# Substitutions in a minibinder against a Streptomyces anti-sigma factor antagonist

The target is an anti-sigma factor antagonist from an unclassified Streptomyces, possibly one domain of the full protein. The binder is a helical miniprotein of 69 residues.

Target sequence: MDHEAVGTAGLGRRLHVEVGQHGSSTVFTPAGELDHHTADLLAEPITKAVEEGATRLVVDCSGLEFCDSTGLNVLLGARLQAEARGGAVHLAAMRPTVARVFEITGADSVFSVHETLDQALQE

Starting binder sequence: REKYEEILYAFFREFRRRYERGEVDAEEMIKLFKRVFRELSGDDDEELEEGVEEFKALVAAFKRIRRLR

This is the structural model for those sequences.
Amino acid sequence: MDHEAVGTAGLGRRLHVEVGQHGSSTVFTPAGELDHHTADLLAEPITKAVEEGATRLVVDCSGLEFCDSTGLNVLLGARLQAEARGGAVHLAAMRPTVARVFEITGADSVFSVHETLDQALQE
Amino acid sequence: REKYEEILYAFFREFRRRYERGEVDAEEMIKLFKRVFRELSGDDDEELEEGVEEFKALVAAFKRIRRLR
């Protein structure tokens, strides 16, 4: 399979999502802004991974610069999909600007939130 | 951009405070937000609509999350 097609998508100003594996975890690394214009760029790979059997999902938020209610709903949907199969969603390394939407809505109480990616990858 | 974000979260914080005390319902706060935000968006109807939709979506997410807890 040729990886070059992903690297030339030209979406550098909005959102780019890398997907990888680390042990039993499927790791999603969004970089940029997660909002109503870009939500599918994260939602679609998550749904695909869950349909393929992924259960432990880790979202590395270290490159996430912005997240609005639409981005929050993508993650809540991911939580629903994973938990329906006995899995879970872990969020790591949120910047303060992103963490704020989670705090003000109370979303931080329904996810496994970690300060670092390494912590999220430890079971 | 950043200006509107501050206003959005300030309104939402006030909504949450009043809602938890039973002093306001969501529909009343959405109307108030729309009126104030219209004055700040300067007749940019697209920005007004986007801001109002975001506020509504945050209200819905907040209510949904409370039921999960």
């Amino acid at each position: 399979m040729d990886h070059e097609a992903v690297g030339t998508a030209g979406l550098g100003r909005r959102l780019h999502v890398e997907v990888g594996q680390h042990g039993s975890s499927t790791v999603f690394t969004p970089a940029g802004e997660l909002d109503h214009h870009t939500a599918d760029l994260l939602a679609e790979p998550i749904t695909k991974a869950v349909e393929e059997g992924a259960t432990r999902l880790v979202v590395d938020c270290s490159g996430l610069e912005f997240c609005d209610s639409t981005g929050l709903n993508v993650l809540l949907g991911a939580r629903l999909q994973a938990e329906a199969r006995g899995g879970a969603v872990h969020l790591a390394a949120m910047r303060p600007t992103v963490a704020r939407v989670f705090e003000i809505t109370g979303a931080d109480s329904v996810f496994s939130v970690h300060e670092t990616l390494d912590q999220a990858l430890q079971e | 951009r950043e200006k509107y974000e501050e206003i959005l979260y300030a309104f939402f914080r006030e909504f949450r405070r009043r809602y938890e005390r039973g002093e306001v319902d969501a529909e009343e706060m959405i109307k108030l937000f729309k009126r104030v935000f219209r004055e700040l968006s300067g007749d940019d109807d697209e920005e007004l609509e986007e801001g109002v939709e975001e506020f509504k979506a945050l209200v819905a997410a907040f209510k949904r999350i409370r039921r999960l807890r």

The target's site has two neighboring stretches. One runs from loop residues F66 and D68 into a helix bearing S69, L72, N73, L76 and R79. The other spans R100 to V110, with V101, I104 and T105 at its heart. Binder helices 1 and 3 face this surface.

Every structure and outcome here is predicted, and none is measured. Each design is compared with the parent sequence, the best one so far.

## Design 1: E54->R and R69->K

With E54->R in helix 3 and R69->K at the binder's tail, the modelled interface deteriorates. Binder E54 hydrogen-bonds to the side chain and backbone of target S69, despite lying near the like-charged D68. Arginine removes that charge conflict but loses the bonds, which may matter more. The tail only grazes the target either way, and binder F62 leaves target T105. The parent sequence stays.

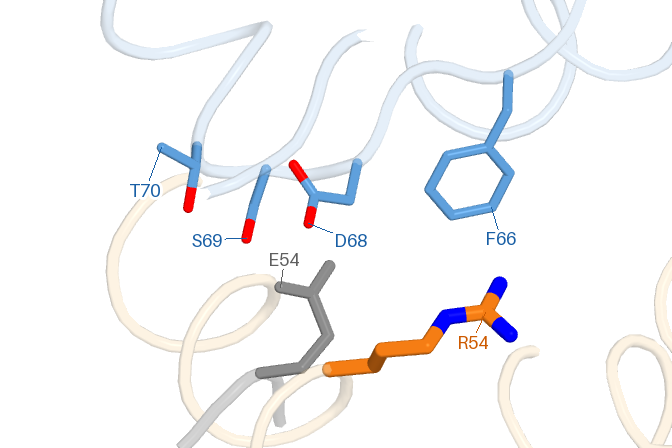
E54->R near target F66, D68 and S69, with the old side chain gray, the new one orange and target residues blue. Dashes in these pictures mark polar contacts in a single prediction; some don't hold up in repeat predictions, and the text doesn't count them.

## Design 2: R1->S and A61->V

R1->S at the N-terminus and A61->V in helix 3 make the modelled interaction much stronger. Binder A61 hardly reaches target L72, whereas valine packs against both L72 and T105. Binder F12 also gains T105. Position 1 has no stable contact before or after, so better hydrophobic filling by valine is the likelier cause, though it is not tested alone. This becomes the parent sequence.

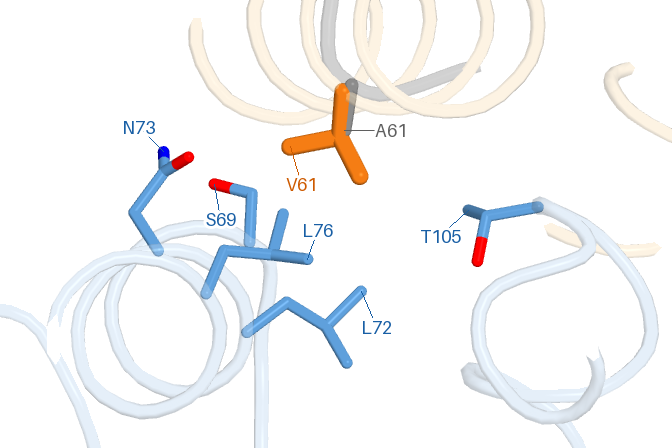
A61->V with target L72, L76 and T105.

## Design 3: I65->L and R69->D

The predicted effect of I65->L in helix 3 and R69->D is negative. Leucine keeps target L76, T105 and A107 and trades G106 for V110, while the new aspartate hydrogen-bonds to target S109. However, binder V61 and F62 both lose target T105, suggesting that a bond at the edge does not repay looser central packing. Neither substitution is kept.

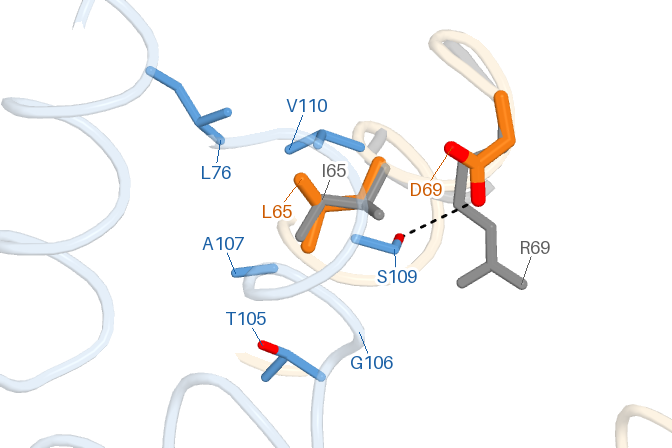
I65->L and R69->D beside target L76, T105, S109 and V110.

## Design 4: E5->W and R16->D

E5->W and R16->D, both in helix 1, weaken the modelled interaction. Tryptophan extends the contact with target F66 to D68 and V101. Aspartate, short and unable to donate a side-chain hydrogen bond, loses arginine's bonds to the backbone of target E103 and I104. Binder F12 and I65 leave T105 and binder R13 leaves I104, although I65 gains target V110. The losses appear to dominate, and the pair is dropped.

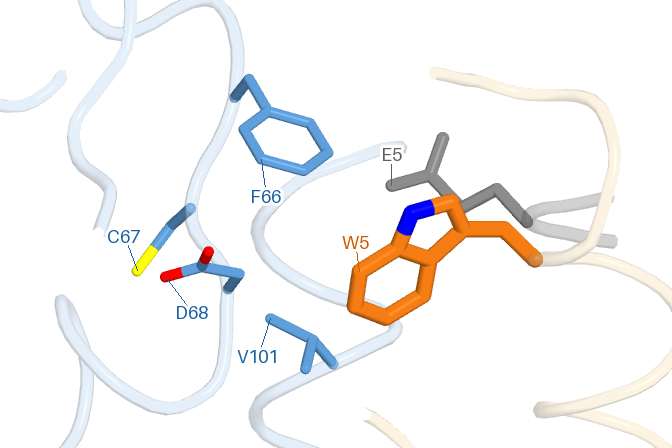
E5->W against target F66, D68 and V101.

## Design 5: R13->Y and F62->H

The modelled interface deteriorates with R13->Y in helix 1 and F62->H in helix 3. Tyrosine lies against target I104, as arginine does. Histidine exchanges phenylalanine's packing on target T105 for a hydrogen bond to its backbone, so a polar group may suit this spot poorly. The parent sequence is unchanged.

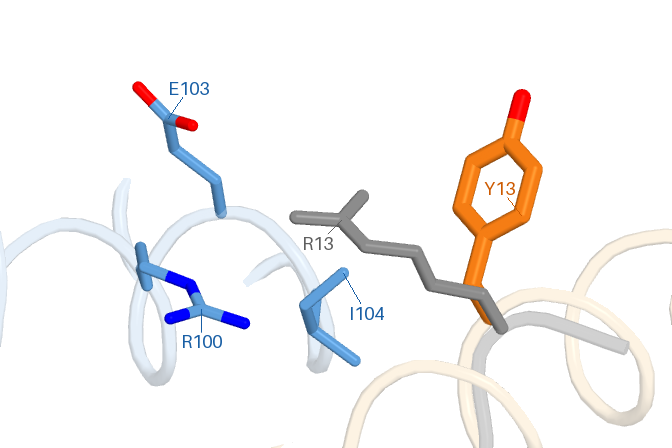
R13->Y near target E103 and I104.

## Design 6: L58->Q and I65->V

L58->Q and I65->V, both in helix 3, have a strongly negative predicted effect. Binder L58 rests on target S69, but the polar glutamine contacts T105 instead. Valine retains target G106 and A107 while losing L76 and T105, and binder F12 loses T105 too. Nonpolar packing thins out, but the loss cannot be assigned to one substitution. The pair is discarded.

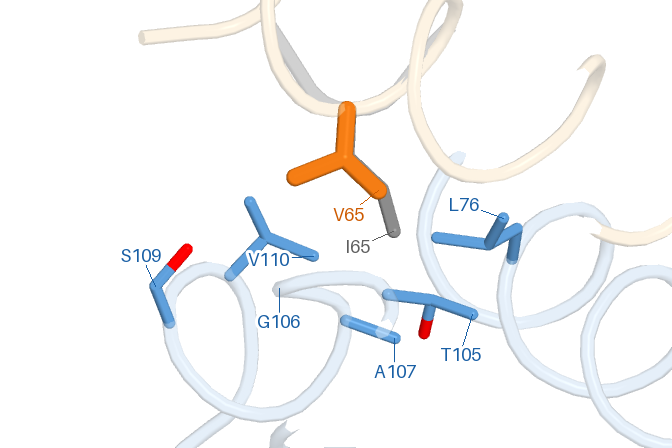
I65->V with target L76, T105, G106 and A107.

## Design 7: E5->Q and Y9->A

E5->Q and Y9->A in helix 1 leave the modelled interface about the same. Binder Y9 covers target R100, V101 and I104, while alanine reaches only R100. Glutamine keeps target F66, adds V101 and hydrogen-bonds to the C67 backbone, possibly compensating for the missing ring. The parent sequence stands.

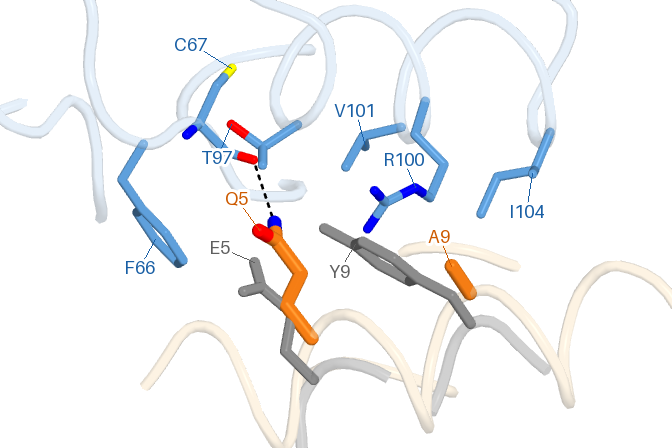
E5->Q and Y9->A facing target F66, C67, R100 and V101.

## Design 8: R13->F and R69->E

With R13->F and R69->E, the modelled interaction gets weaker. Phenylalanine fails to keep arginine's contact with target I104, so its hydrophobic ring finds no steady partner. Glutamate turns a glancing tail contact into a hydrogen bond with target S109, which again comes without an overall gain. Both are left behind.

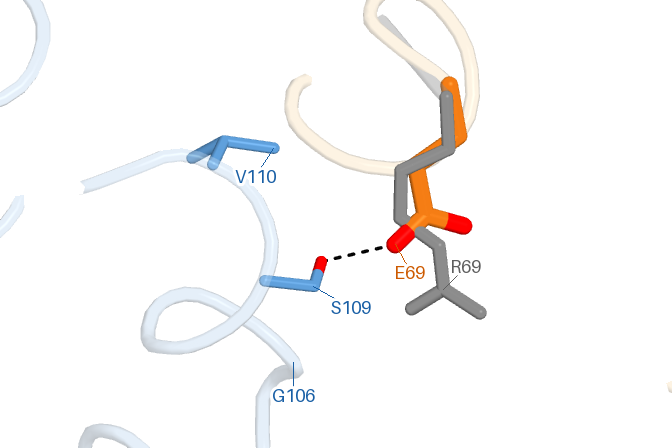
R69->E beside target S109 and V110.

## Design 9: E54->S and R64->F

The modelled interface deteriorates sharply under E54->S and R64->F in helix 3. Serine, probably too short, only brushes target S69 and loses glutamate's hydrogen bonds. Phenylalanine preserves packing on target L76 but cannot reproduce arginine's bond to N73. Removing polar anchors at both places plausibly explains the large drop. The parent sequence stays.

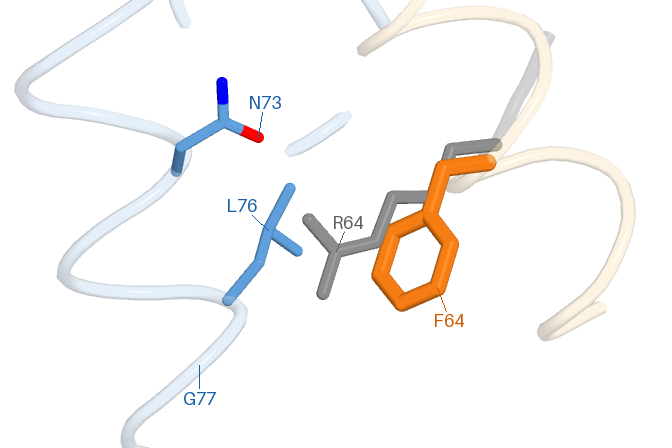
R64->F with target N73, L76 and G77.

## Design 10: F12->V, R13->D and I65->V

The predicted effect of F12->V, R13->D and I65->V is positive. Binder V12 keeps target I104 but gives up T105, and D13 loses arginine's contact with I104. Binder V65 also releases T105 while holding L76, G106 and A107. Meanwhile binder L58 gains T105.

Smaller side chains may let the helices settle differently, but the contacts do not clearly explain the gain. I65->V also appears in design 6, so its partners evidently matter. All three enter the parent sequence.

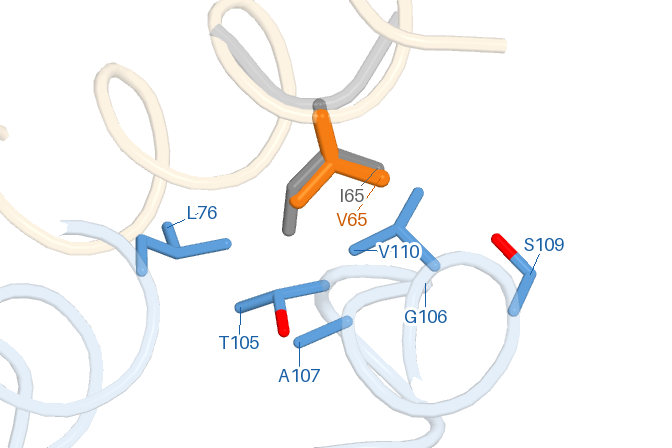
I65->V among target L76, G106 and A107.

## Design 11: Y9->L, F62->L and R69->F

Y9->L, F62->L and R69->F together weaken the modelled interaction. Binder L9 retains target V101 and I104 but not R100, and L62 still meets T105. In this parent sequence binder R69 hydrogen-bonds to target S109 and packs against V110. Phenylalanine touches both but cannot make the bond. Binder D13 gains target I104, apparently too little to offset these losses, and the set is dropped.

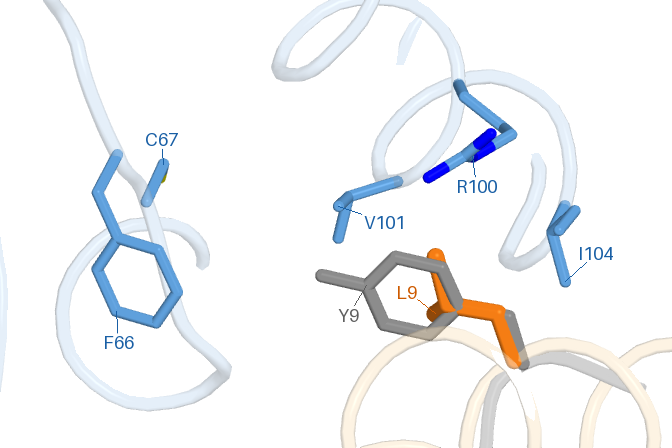
Y9->L near target R100, V101 and I104.

## Design 12: F62->L and R69->Q

With F62->L and R69->Q, the predicted effect is neutral. Leucine maintains the packing on target T105. Glutamine preserves the bond to target S109 but loses V110, while binder E5 and D13 pick up target F66 and I104, respectively. This points to the substitutions at binder positions 9 and 69 as the likelier costs in design 11. Nothing is carried forward.

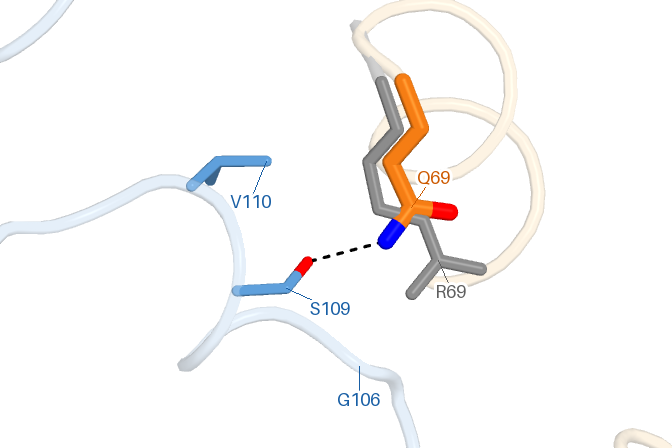
R69->Q beside target G106, S109 and V110.

## Design 13: Y9->F and L68->Y

Y9->F and L68->Y make the modelled interface deteriorate. Without the hydroxyl, the binder's ring at position 9 keeps target R100 and V101 but loses I104. At the end of helix 3, tyrosine adds target R79 to leucine's contact with V110. Either the lost contact or the added bulk could be responsible. The parent sequence holds.

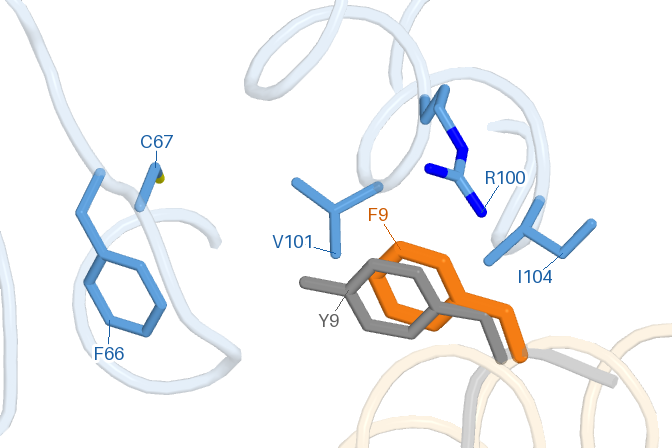
Y9->F with target R100, V101 and I104.

## Design 14: L58->F and F62->R

The predicted effect of L58->F and F62->R is strongly negative. In the parent sequence both binder residues pack on target T105, and L58 also touches S69. The new design cannot be placed on the target with confidence, so its contacts are unknown. A bulky ring and a charge in this closely packed region may simply not fit. Neither is kept.

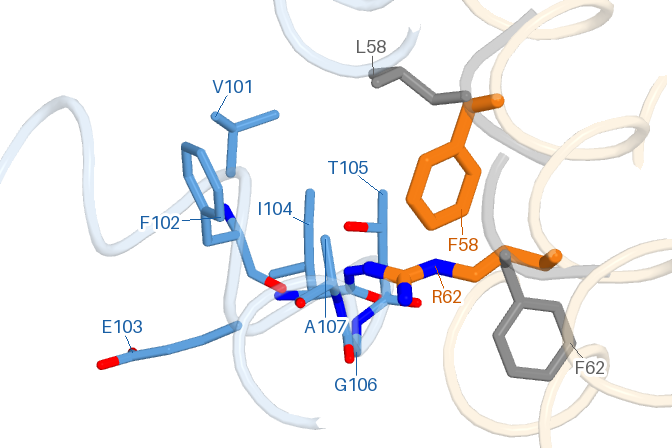
L58->F and F62->R, overlaid on the parent sequence's pose, near target I104 and T105.

## Design 15: I7->L and F62->L

The modelled interaction is essentially unchanged by I7->L in helix 1 and F62->L. Binder position 7 makes no lasting target contact with either residue. Leucine again replaces phenylalanine against target T105, and binder D13 gains I104. An aromatic ring seems unnecessary at position 62, but the parent sequence stays.

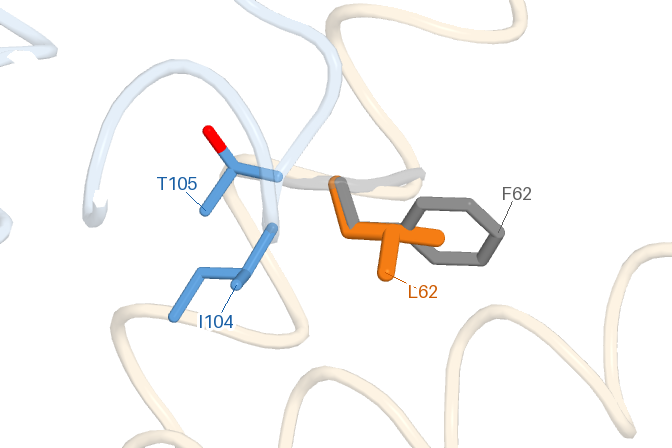
F62->L beside target I104 and T105.

## Design 16: Y4->E and F62->V

With Y4->E in helix 1 and F62->V, the modelled interface improves. Neither residue at binder position 4 engages the target steadily. Valine keeps target T105, while binder D13 gains I104 and R16 gains T105. The compact side chain may let helix 1 approach more closely, although an indirect contribution from glutamate cannot be excluded. This becomes the parent sequence.

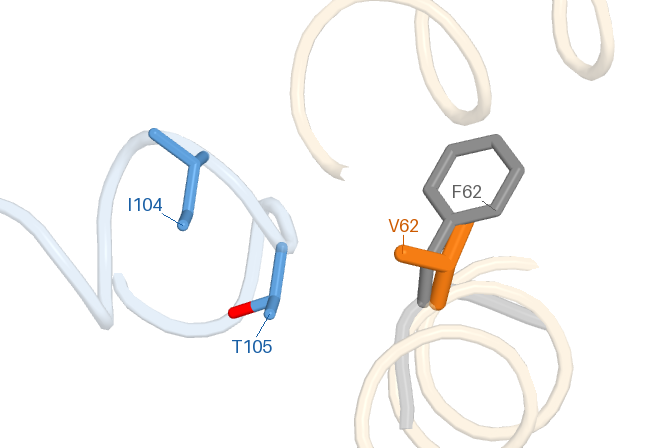
F62->V beside target I104 and T105.

## Design 17: D13->A and L58->I

D13->A and L58->I give a weaker modelled interaction. Alanine scarcely reaches target I104, which aspartate contacts in the parent sequence. Isoleucine keeps target S69 but loses T105, suggesting that leucine's shape matters as well as its hydrophobicity. Both are dropped.

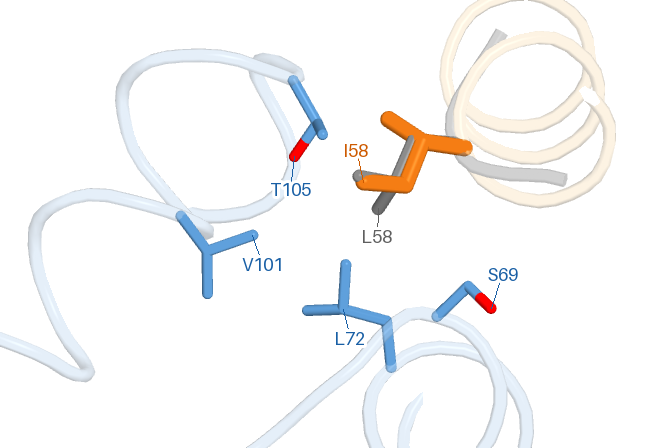
L58->I with target S69, L72 and T105.

## Design 18: Y9->I and R16->M

For Y9->I and R16->M, the predicted effect is negative. Isoleucine retains target R100 and I104 but loses V101. Methionine packs against target I104 and T105 yet cannot supply arginine's hydrogen bond to the I104 backbone, a plausible cost here as in design 4. Binder R69 also leaves target V110. The parent sequence stays.

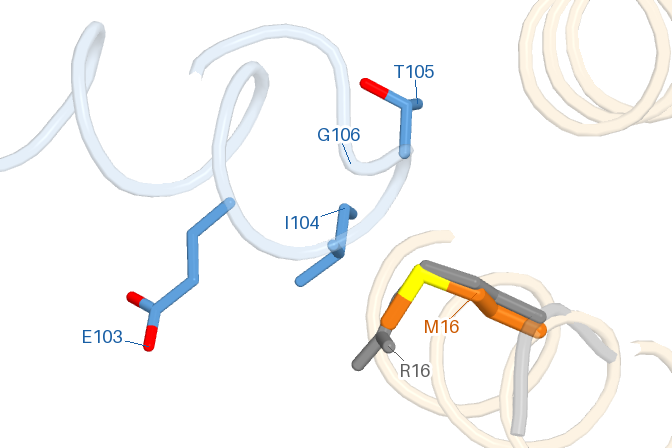
R16->M near target E103, I104 and T105.

## The resulting binder

Design 16 is the best overall, with a confidently predicted interface that is much improved over the start. It carries R1->S, Y4->E, F12->V, R13->D, A61->V, F62->V and I65->V.

Final binder sequence: SEKEEEILYAFVDEFRRRYERGEVDAEEMIKLFKRVFRELSGDDDEELEEGVEEFKALVAVVKRVRRLR

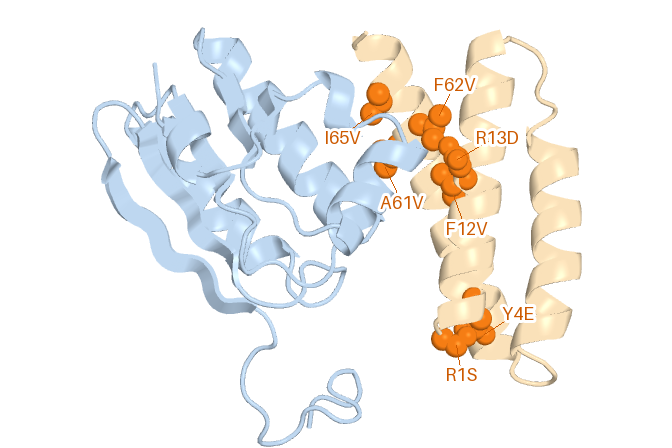
The final complex, with the target pale blue, the binder pale orange and side chains that differ from the start as orange spheres.

## What this target wants

The predictions favor compact nonpolar side chains around target L72, L76, I104 and T105: valine at binder positions 12, 61, 62 and 65, and leucine at 58. These preferences come from combined substitutions and may depend on their neighbors.

They also favor hydrogen-bonding side chains around that core, with binder R16 reaching the target I104 backbone, E54 reaching S69 and R64 reaching N73. Binder Y9 spans target R100, V101 and I104, and D13 adjoins I104. Binder L68 and R69 cover target V110 at the edge.

The predictions argue against removing those hydrogen bonds, replacing binder L58, or placing polar or charged groups at binder position 62. Aromatic residues at binder position 13 and acidic residues at 69 appear only in designs that fare worse, even when the latter form a new bond to target S109.